The target is a TfoX N-terminal domain-containing protein.

Target sequence: MPAPLPDYVTHSVELLSPLGAVRILRMFGGFGLYVDDVFMALVANEQLYLKADDTTRGRFEAAGCRPFVYEGGSKTVTMSYWTAPDDALESPALMLPWARLAFEAGLRARAAKTRTKRPPTRGKSSS

Starting minibinder sequence: SEAEERRNVNLIRETLRLLEKKKKWTDKDKEVYALGKRLLKDENYEMMPYNAKKIKAHKRKLQ

A model of the two together, with the target as the first chain:
């Protein structure tokens, strides 16, 4: 039997659950969250952070959300994972629009990584 | 970059190899092993850098 999860982690899972099947990755300093096998959120410092990218970052910024920042030795590192608005923490229904943005960002990141790692044969460069 | 991804993958694989040779595991050893196995299985290259420095520090304690 796996060790019990902290309440703030199980709450985060509940908030994301209407989006799909949530899977948890225990990491140093936190937890990663997959929804339908798409990595799209993390929980660190007892806070849920949702994946954002250039397409969606403005929505998080306009809502007053904050990015995840951690100390990586001698430097701070900012990741493109953002808090949700406080009211979204109250229920899965209020969280769902934000969770969908994170899921879509996760899908775009997966697609872009495939292109970077193994460019399509029908590209602008030689195949 | 692909070079950074390969470096992180190799770091994790080497750390797991060292743990597999160890006779008795601490709780931290178990955590590092489970995380490394999952990052590799899922090809979660995005989270490898976040965890790589701590995995590297742990690997050094094994040597």
């Amino acid at each position: 039997m796996p060790a019990p999860l902290p309440d703030y982690v199980t709450h985060s899972v509940e908030l994301l659950s209407p989006l799909g099947a949530v899977r948890i990755l225990r990491m140093f300093g936190g937890f990663g969250l997959y929804v339908d096998d798409v990595f799209m959120a993390l929980v660190a410092n007892e806070q849920l952070y949702l994946k954002a990218d250039d397409t969606t970052r403005g929505r998080f910024e306009a809502a007053g959300c904050r990015p995840f920042v951690y100390e990586g030795g001698s430097k701070t590192v900012t990741m493109s994972y953002w808090t949700a608005p406080d009211d979204a923490l109250e229920s899965p229904a209020l969280m769902l629009p934000w969770a969908r943005l994170a899921f879509e960002a996760g899908l775009r990141a997966r697609a872009a990584k495939t292109r970077t790692k193994r460019p399509p044969t029908r590209g602008k460069s030689s195949s | 970059s692909e070079a950074e991804e390969r470096r992180n993958v190799n770091l994790i694989r080497e750390t797991l190899r060292l743990l597999e040779k160890k006779k008795k595991w601490t709780d931290k050893d178990k955590e590092v092993y489970a995380l490394g196995k999952r990052l590799l299985k899922d090809e979660n290259y995005e989270m490898m850098p976040y965890n790589a420095k701590k995995i590297k520090a742990h690997k050094r304690k094994l040597q």

All structures and binding effects described here are predicted by computation rather than measured.

Step 1 changes binder leucine 18 to alanine and asparagine 51 to leucine. Leu18 has no steady target contact, while Asn51 lies against target Phe28 and hydrogen-bonds to its backbone. The predicted outcome is a large gain in binding. Ala18 stays off the interface, and Leu51 rests on target Met27. Leucine plausibly suits this nonpolar patch, though neither substitution can be credited alone. Both are carried into the parent, the best design so far, from which each step starts and which only an improvement replaces.

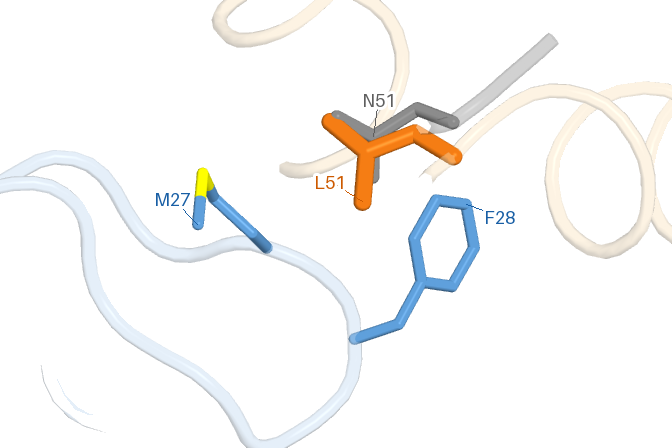
Asparagine 51 (gray) to leucine (orange), with target Met27 and Phe28 (blue). These views use one predicted model apiece and draw its polar contacts as dashes; a bond that most other predictions lack is treated as absent in the text.

Step 2 changes lysine 54, which leans on target Phe28, to arginine. This variant is expected to bind far more weakly than the parent. Arg54 still meets Phe28, but the binder shifts and its Glu46 and Tyr50 leave target Met79. The broader guanidinium group may fit poorly here.

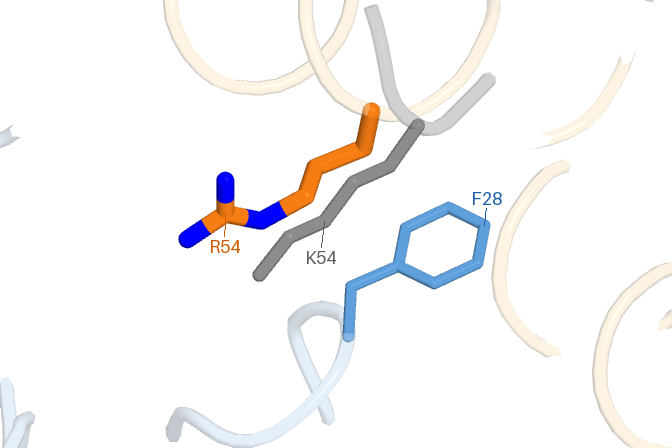
Lysine 54 to arginine, with target Phe28.

Step 3 changes leucine 35 to glutamine and lysine 54 to glycine. Leu35 covers target Leu25, Met27 and Phe28, and Lys54 also touches Phe28. With both applied, predicted binding is much reduced. No reliable binding arrangement emerges. Either substitution could strip nonpolar cover from Phe28, and glycine may also loosen helix 3.

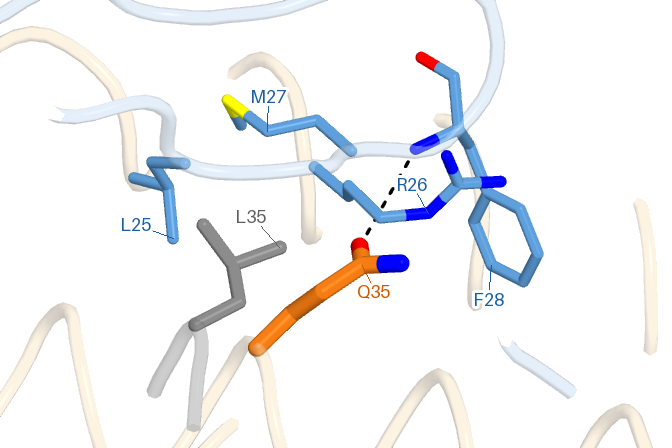
Leucine 35 to glutamine, with target Leu25, Arg26, Met27 and Phe28.

Step 4 changes proline 49, which grazes target Tyr70, to glycine. Under this substitution, predicted affinity goes down. Gly49 grazes the same ring, but binder Glu46 trades its bonds to target Lys51 and Tyr81 for bonds to Ser80. Proline's rigidity may help position this part of helix 3.

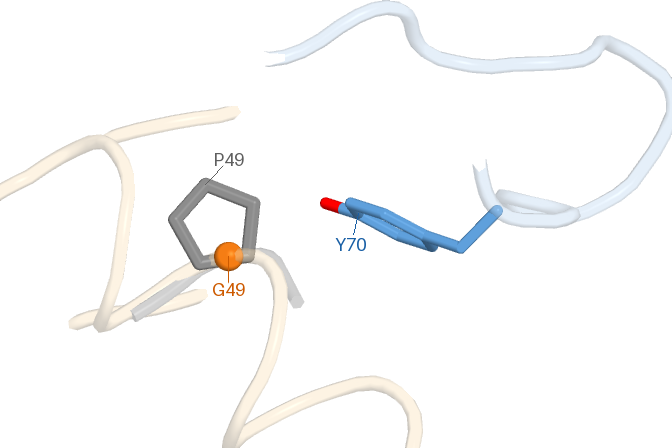
Proline 49 to glycine, with target Tyr70.

Step 5 changes aspartate 27 to tyrosine and methionine 47 to leucine. Asp27 just reaches target Met1, whereas Met47 nestles among target Met27, Phe39, Leu42, Met79 and Tyr81. Once these are introduced, the design is expected to become a much weaker binder. Tyr27 makes no lasting contact, and Leu47 keeps only Phe39 and Met79. Shorter, branched leucine probably fills the pocket less well, although its effect is not isolated.

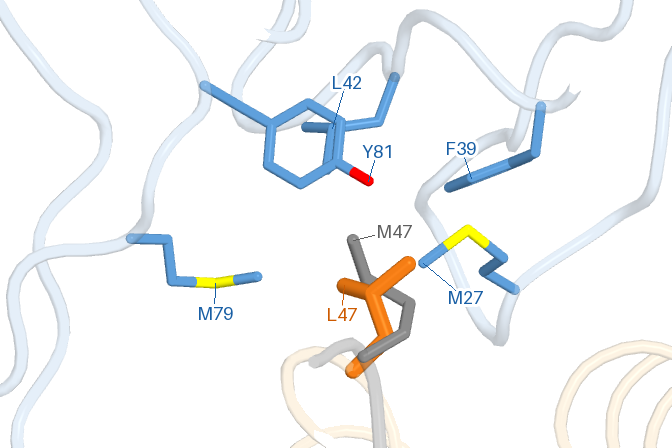
Methionine 47 to leucine, with target Met27, Phe39, Leu42, Met79 and Tyr81.

Step 6 changes lysine 28 to phenylalanine and tyrosine 50 to tryptophan. Lys28 touches target Phe28; Tyr50 sits against target Phe68, Tyr70 and Met79, its backbone hydrogen-bonding to Tyr70. This binder is predicted to be a far weaker hit than the parent. The new phenylalanine still touches target Phe28, while Trp50 keeps Tyr70 but exchanges Phe68 and Met79 for target Met27 and Phe28. The binder shifts, perhaps to accommodate either new ring.

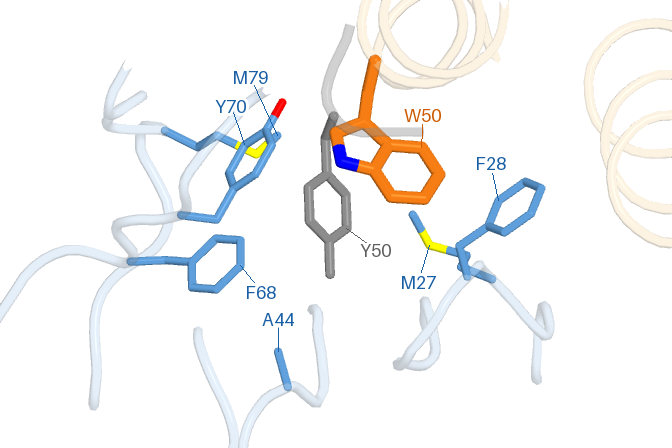
Tyrosine 50 to tryptophan, with target Met27, Phe28, Phe68, Tyr70 and Met79.

Step 7 changes leucine 35 to glutamate and proline 49 to phenylalanine. Leu35 spans target Leu25, Met27 and Phe28, and Pro49 skims target Tyr70. The computed outcome is a loss of binding. Glu35 lies against Met27 and hydrogen-bonds to the Phe28 backbone, while Phe49 still only skims Tyr70. Charge on a nonpolar patch may be costly, as may binder Glu46 again losing target Lys51 and Tyr81.

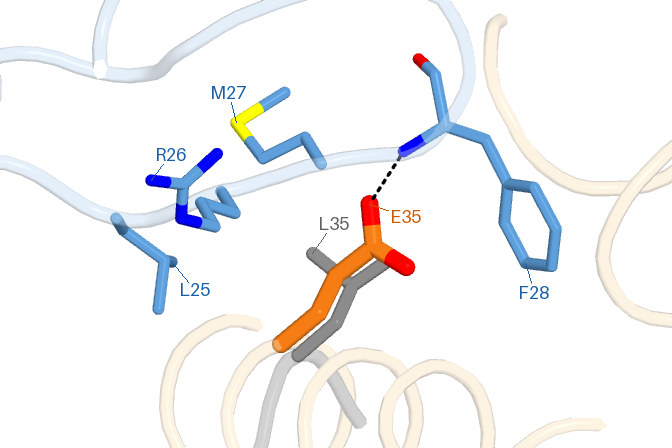
Leucine 35 to glutamate, with target Leu25, Arg26, Met27 and Phe28.

Step 8 changes alanine 34 to leucine and glutamate 46 to aspartate. Ala34 brushes target Leu25; Glu46 forms a salt bridge with target Lys51, hydrogen-bonds to Tyr81 and touches Met79. The variant is predicted to show much weaker binding than the parent. Leu34 has no steady contact, and Asp46 keeps both polar bonds but exchanges Met79 for target Phe39 as the binder shifts. The shorter acid may pull the binder out of place, though Leu34 could also be responsible.

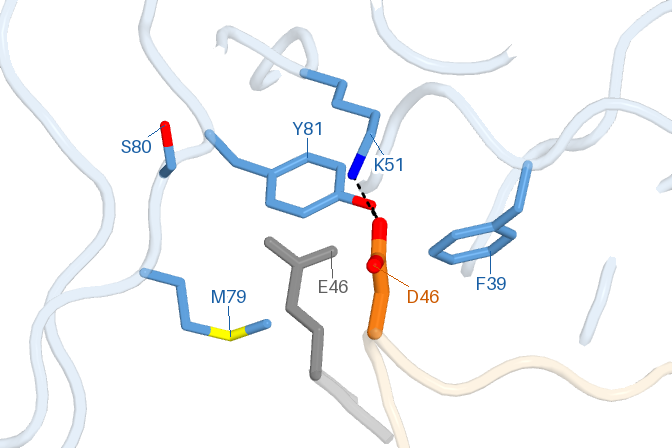
Glutamate 46 to aspartate, with target Phe39, Lys51, Met79 and Tyr81.

Step 9 changes arginine 60, a helix 3 residue without stable target contact, to lysine. With this applied, computed binding is greatly reduced. Lys60 is likewise unengaged, yet binder Leu51 loses target Met27 and binder Ile55 loses target Phe28. Nothing in the contacts at position 60 explains this.

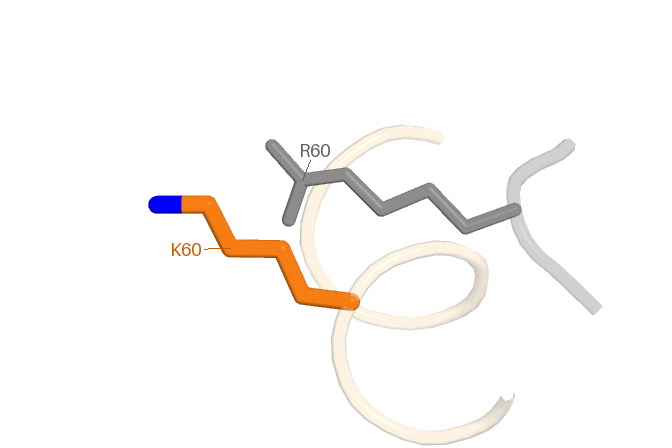
Arginine 60 to lysine, with the parent overlaid on the variant's pose.

Step 10 changes tyrosine 50, which contacts target Phe68, Tyr70 and Met79, to isoleucine. Under this substitution, modelled affinity drops sharply. Ile50 holds no target residue steadily, suggesting that a short, branched side chain cannot reach this largely aromatic surface.

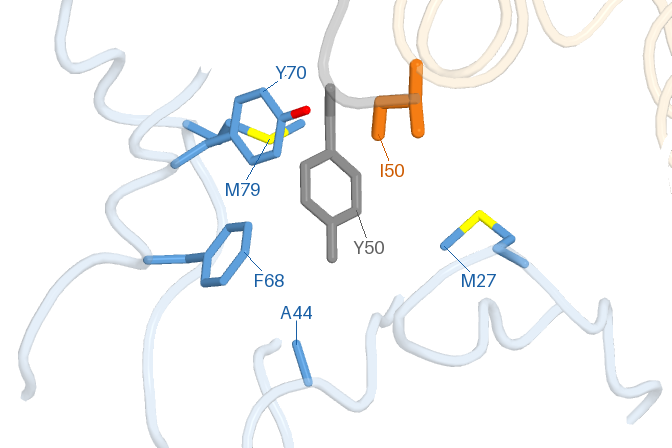
Tyrosine 50 to isoleucine, with target Phe68, Tyr70 and Met79.

Step 11 changes glutamate 31 to aspartate and arginine 38 to tyrosine. Glu31 touches target Arg26 and hydrogen-bonds to the Phe28 backbone. Arg38, though near the like-charged target Arg23, lies on target Leu25 and Tyr34 and pairs with Asp37. Once both are introduced, the design becomes a far weaker predicted binder. It cannot be placed confidently on the target. Reduced reach at 31 or removal of the salt bridge at 38 could be the cause.

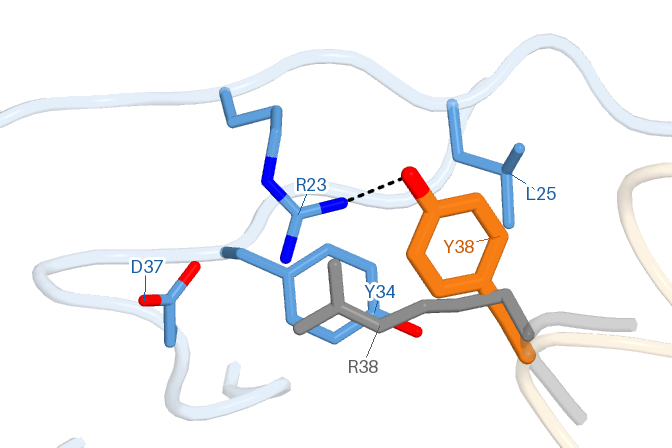
Arginine 38 to tyrosine, with target Arg23, Leu25, Tyr34 and Asp37.

Step 12 changes lysine 28, which rests on target Phe28, to glutamate. The resulting binder is computed to be a much weaker hit than the parent. Glu28 keeps that contact, but binder Tyr50 loses target Met79 and its hydrogen bond to Tyr70. The charge reversal may act indirectly.

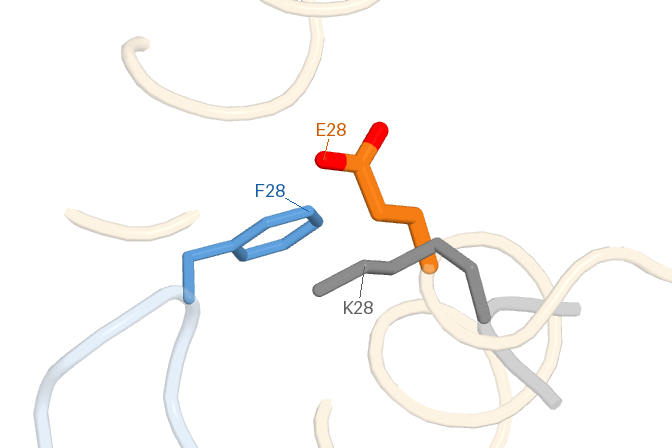
Lysine 28 to glutamate, with target Phe28.

Step 13 changes alanine 34, at the edge of target Leu25, to tyrosine. The predicted outcome is a large loss of binding. The new ring hardly engages Leu25, and hydrogen bonds from binder Asp42 to target Tyr34 and binder Glu46 to target Tyr81 disappear. Added bulk may disturb how helix 2 sits.

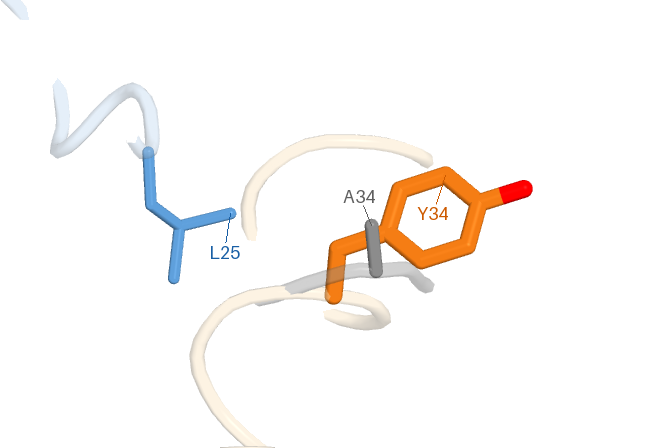
Alanine 34 to tyrosine, with target Leu25.

Step 14 changes the same alanine 34, beside target Leu25, to asparagine. This variant is expected to bind far less well than the parent. Asn34 only brushes Leu25, while binder Tyr50 loses target Phe68 and Met79. Taken with the leucine and tyrosine variants, this suggests that the position suits a small, helix-favoring residue.

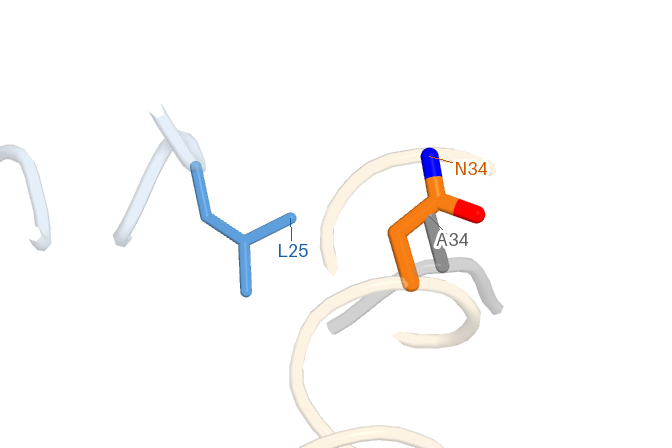
Alanine 34 to asparagine, with target Leu25.

Step 15 changes isoleucine 55, which sits against target Phe28, to glutamine. With glutamine in place, binding is predicted to be much reduced. No dependable model of the complex results, perhaps because a polar amide weakens the nonpolar cradle around Phe28.

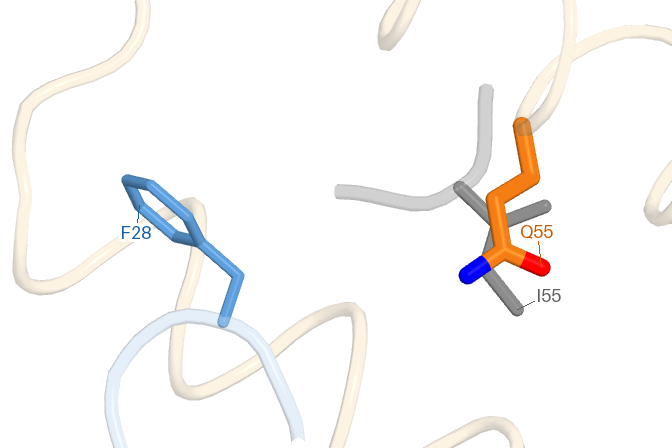
Isoleucine 55 to glutamine, with target Phe28.

Step 16 changes proline 49 to glutamate and isoleucine 55 to threonine. Pro49 grazes target Tyr70, and Ile55 supports target Phe28. Under this pair, predicted affinity goes down. Glu49 scarcely reaches target Tyr70 and Val77, and Thr55 only skims Phe28. Thinner packing may contribute, as may the broken salt bridge between binder Glu46 and target Lys51, seen in each variant lacking Pro49.

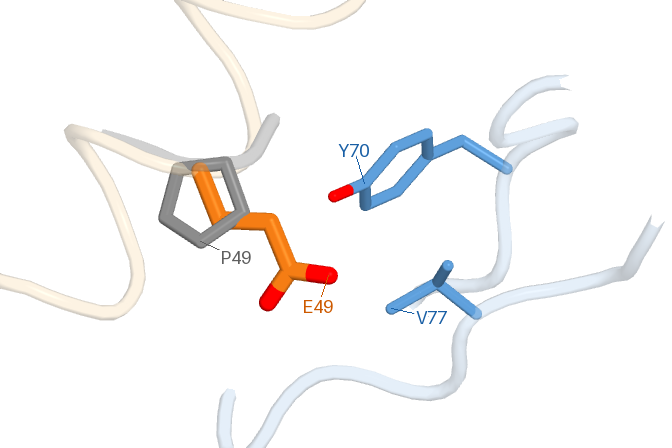
Proline 49 to glutamate, with target Tyr70 and Val77.

Step 17 changes lysine 59, a helix 3 residue with no steady target contact, to tyrosine. Once it is introduced, the design is predicted to become a tighter binder, and the substitution is kept. Tyr59 also stays off the interface, so contacts do not explain the gain.

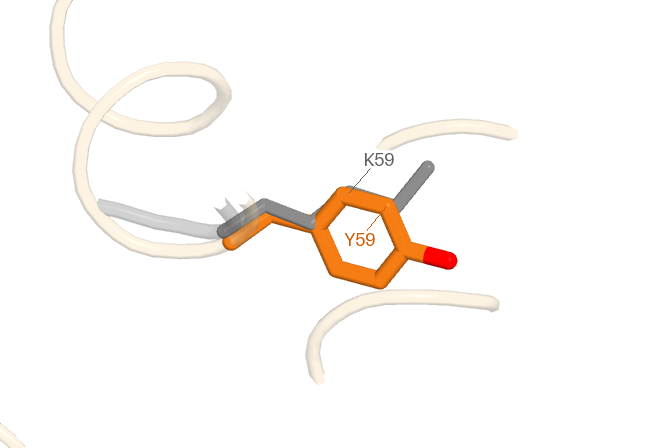
Lysine 59 to tyrosine, with no target residue near enough to draw.

The best design carries leucine 18 to alanine, asparagine 51 to leucine and lysine 59 to tyrosine. Its interface is confidently modelled, and its predicted binding is far better than that of the starting design.

Final sequence: SEAEERRNVNLIRETLRALEKKKKWTDKDKEVYALGKRLLKDENYEMMPYLAKKIKAHYRKLQ

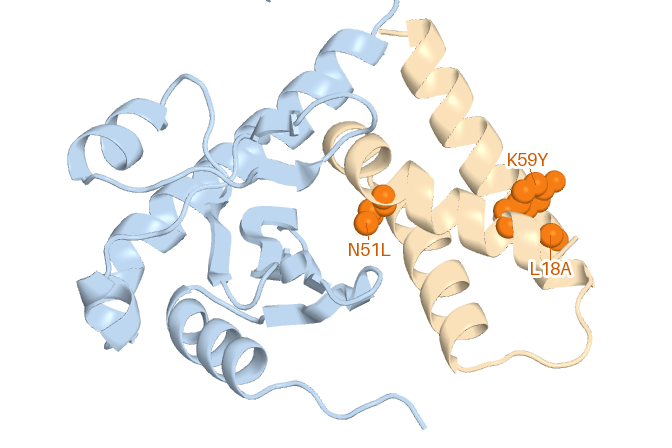
The final complex, with the target pale blue, the binder pale orange and the substituted side chains as orange spheres.

The predictions favor a binder whose helices 2 and 3 enclose target Met27 and Phe28 in nonpolar surface, supplied by Val32, Leu35, Leu51, Ile55 and the stems of Lys28 and Lys54. They favor flexible methionine at 47 for the pocket around target Phe39 and Leu42, and tyrosine at 50 for target Phe68, Tyr70 and Met79. Long charged side chains line the rim: Glu31 meets the target Phe28 backbone, while Arg38, Glu43 and Glu46 pair with target Asp37, Lys117 and Lys51, respectively.

The predictions disfavor polar residues at 35 and 55 and shorter acids at 31 and 46, although most of that evidence comes from paired substitutions. They also disfavor enlarging Ala34, replacing Pro49 or Tyr50, and reversing the charge at 28. Even exchanging lysine and arginine, at 54 on the interface or at 60 away from it, is predicted to be very costly.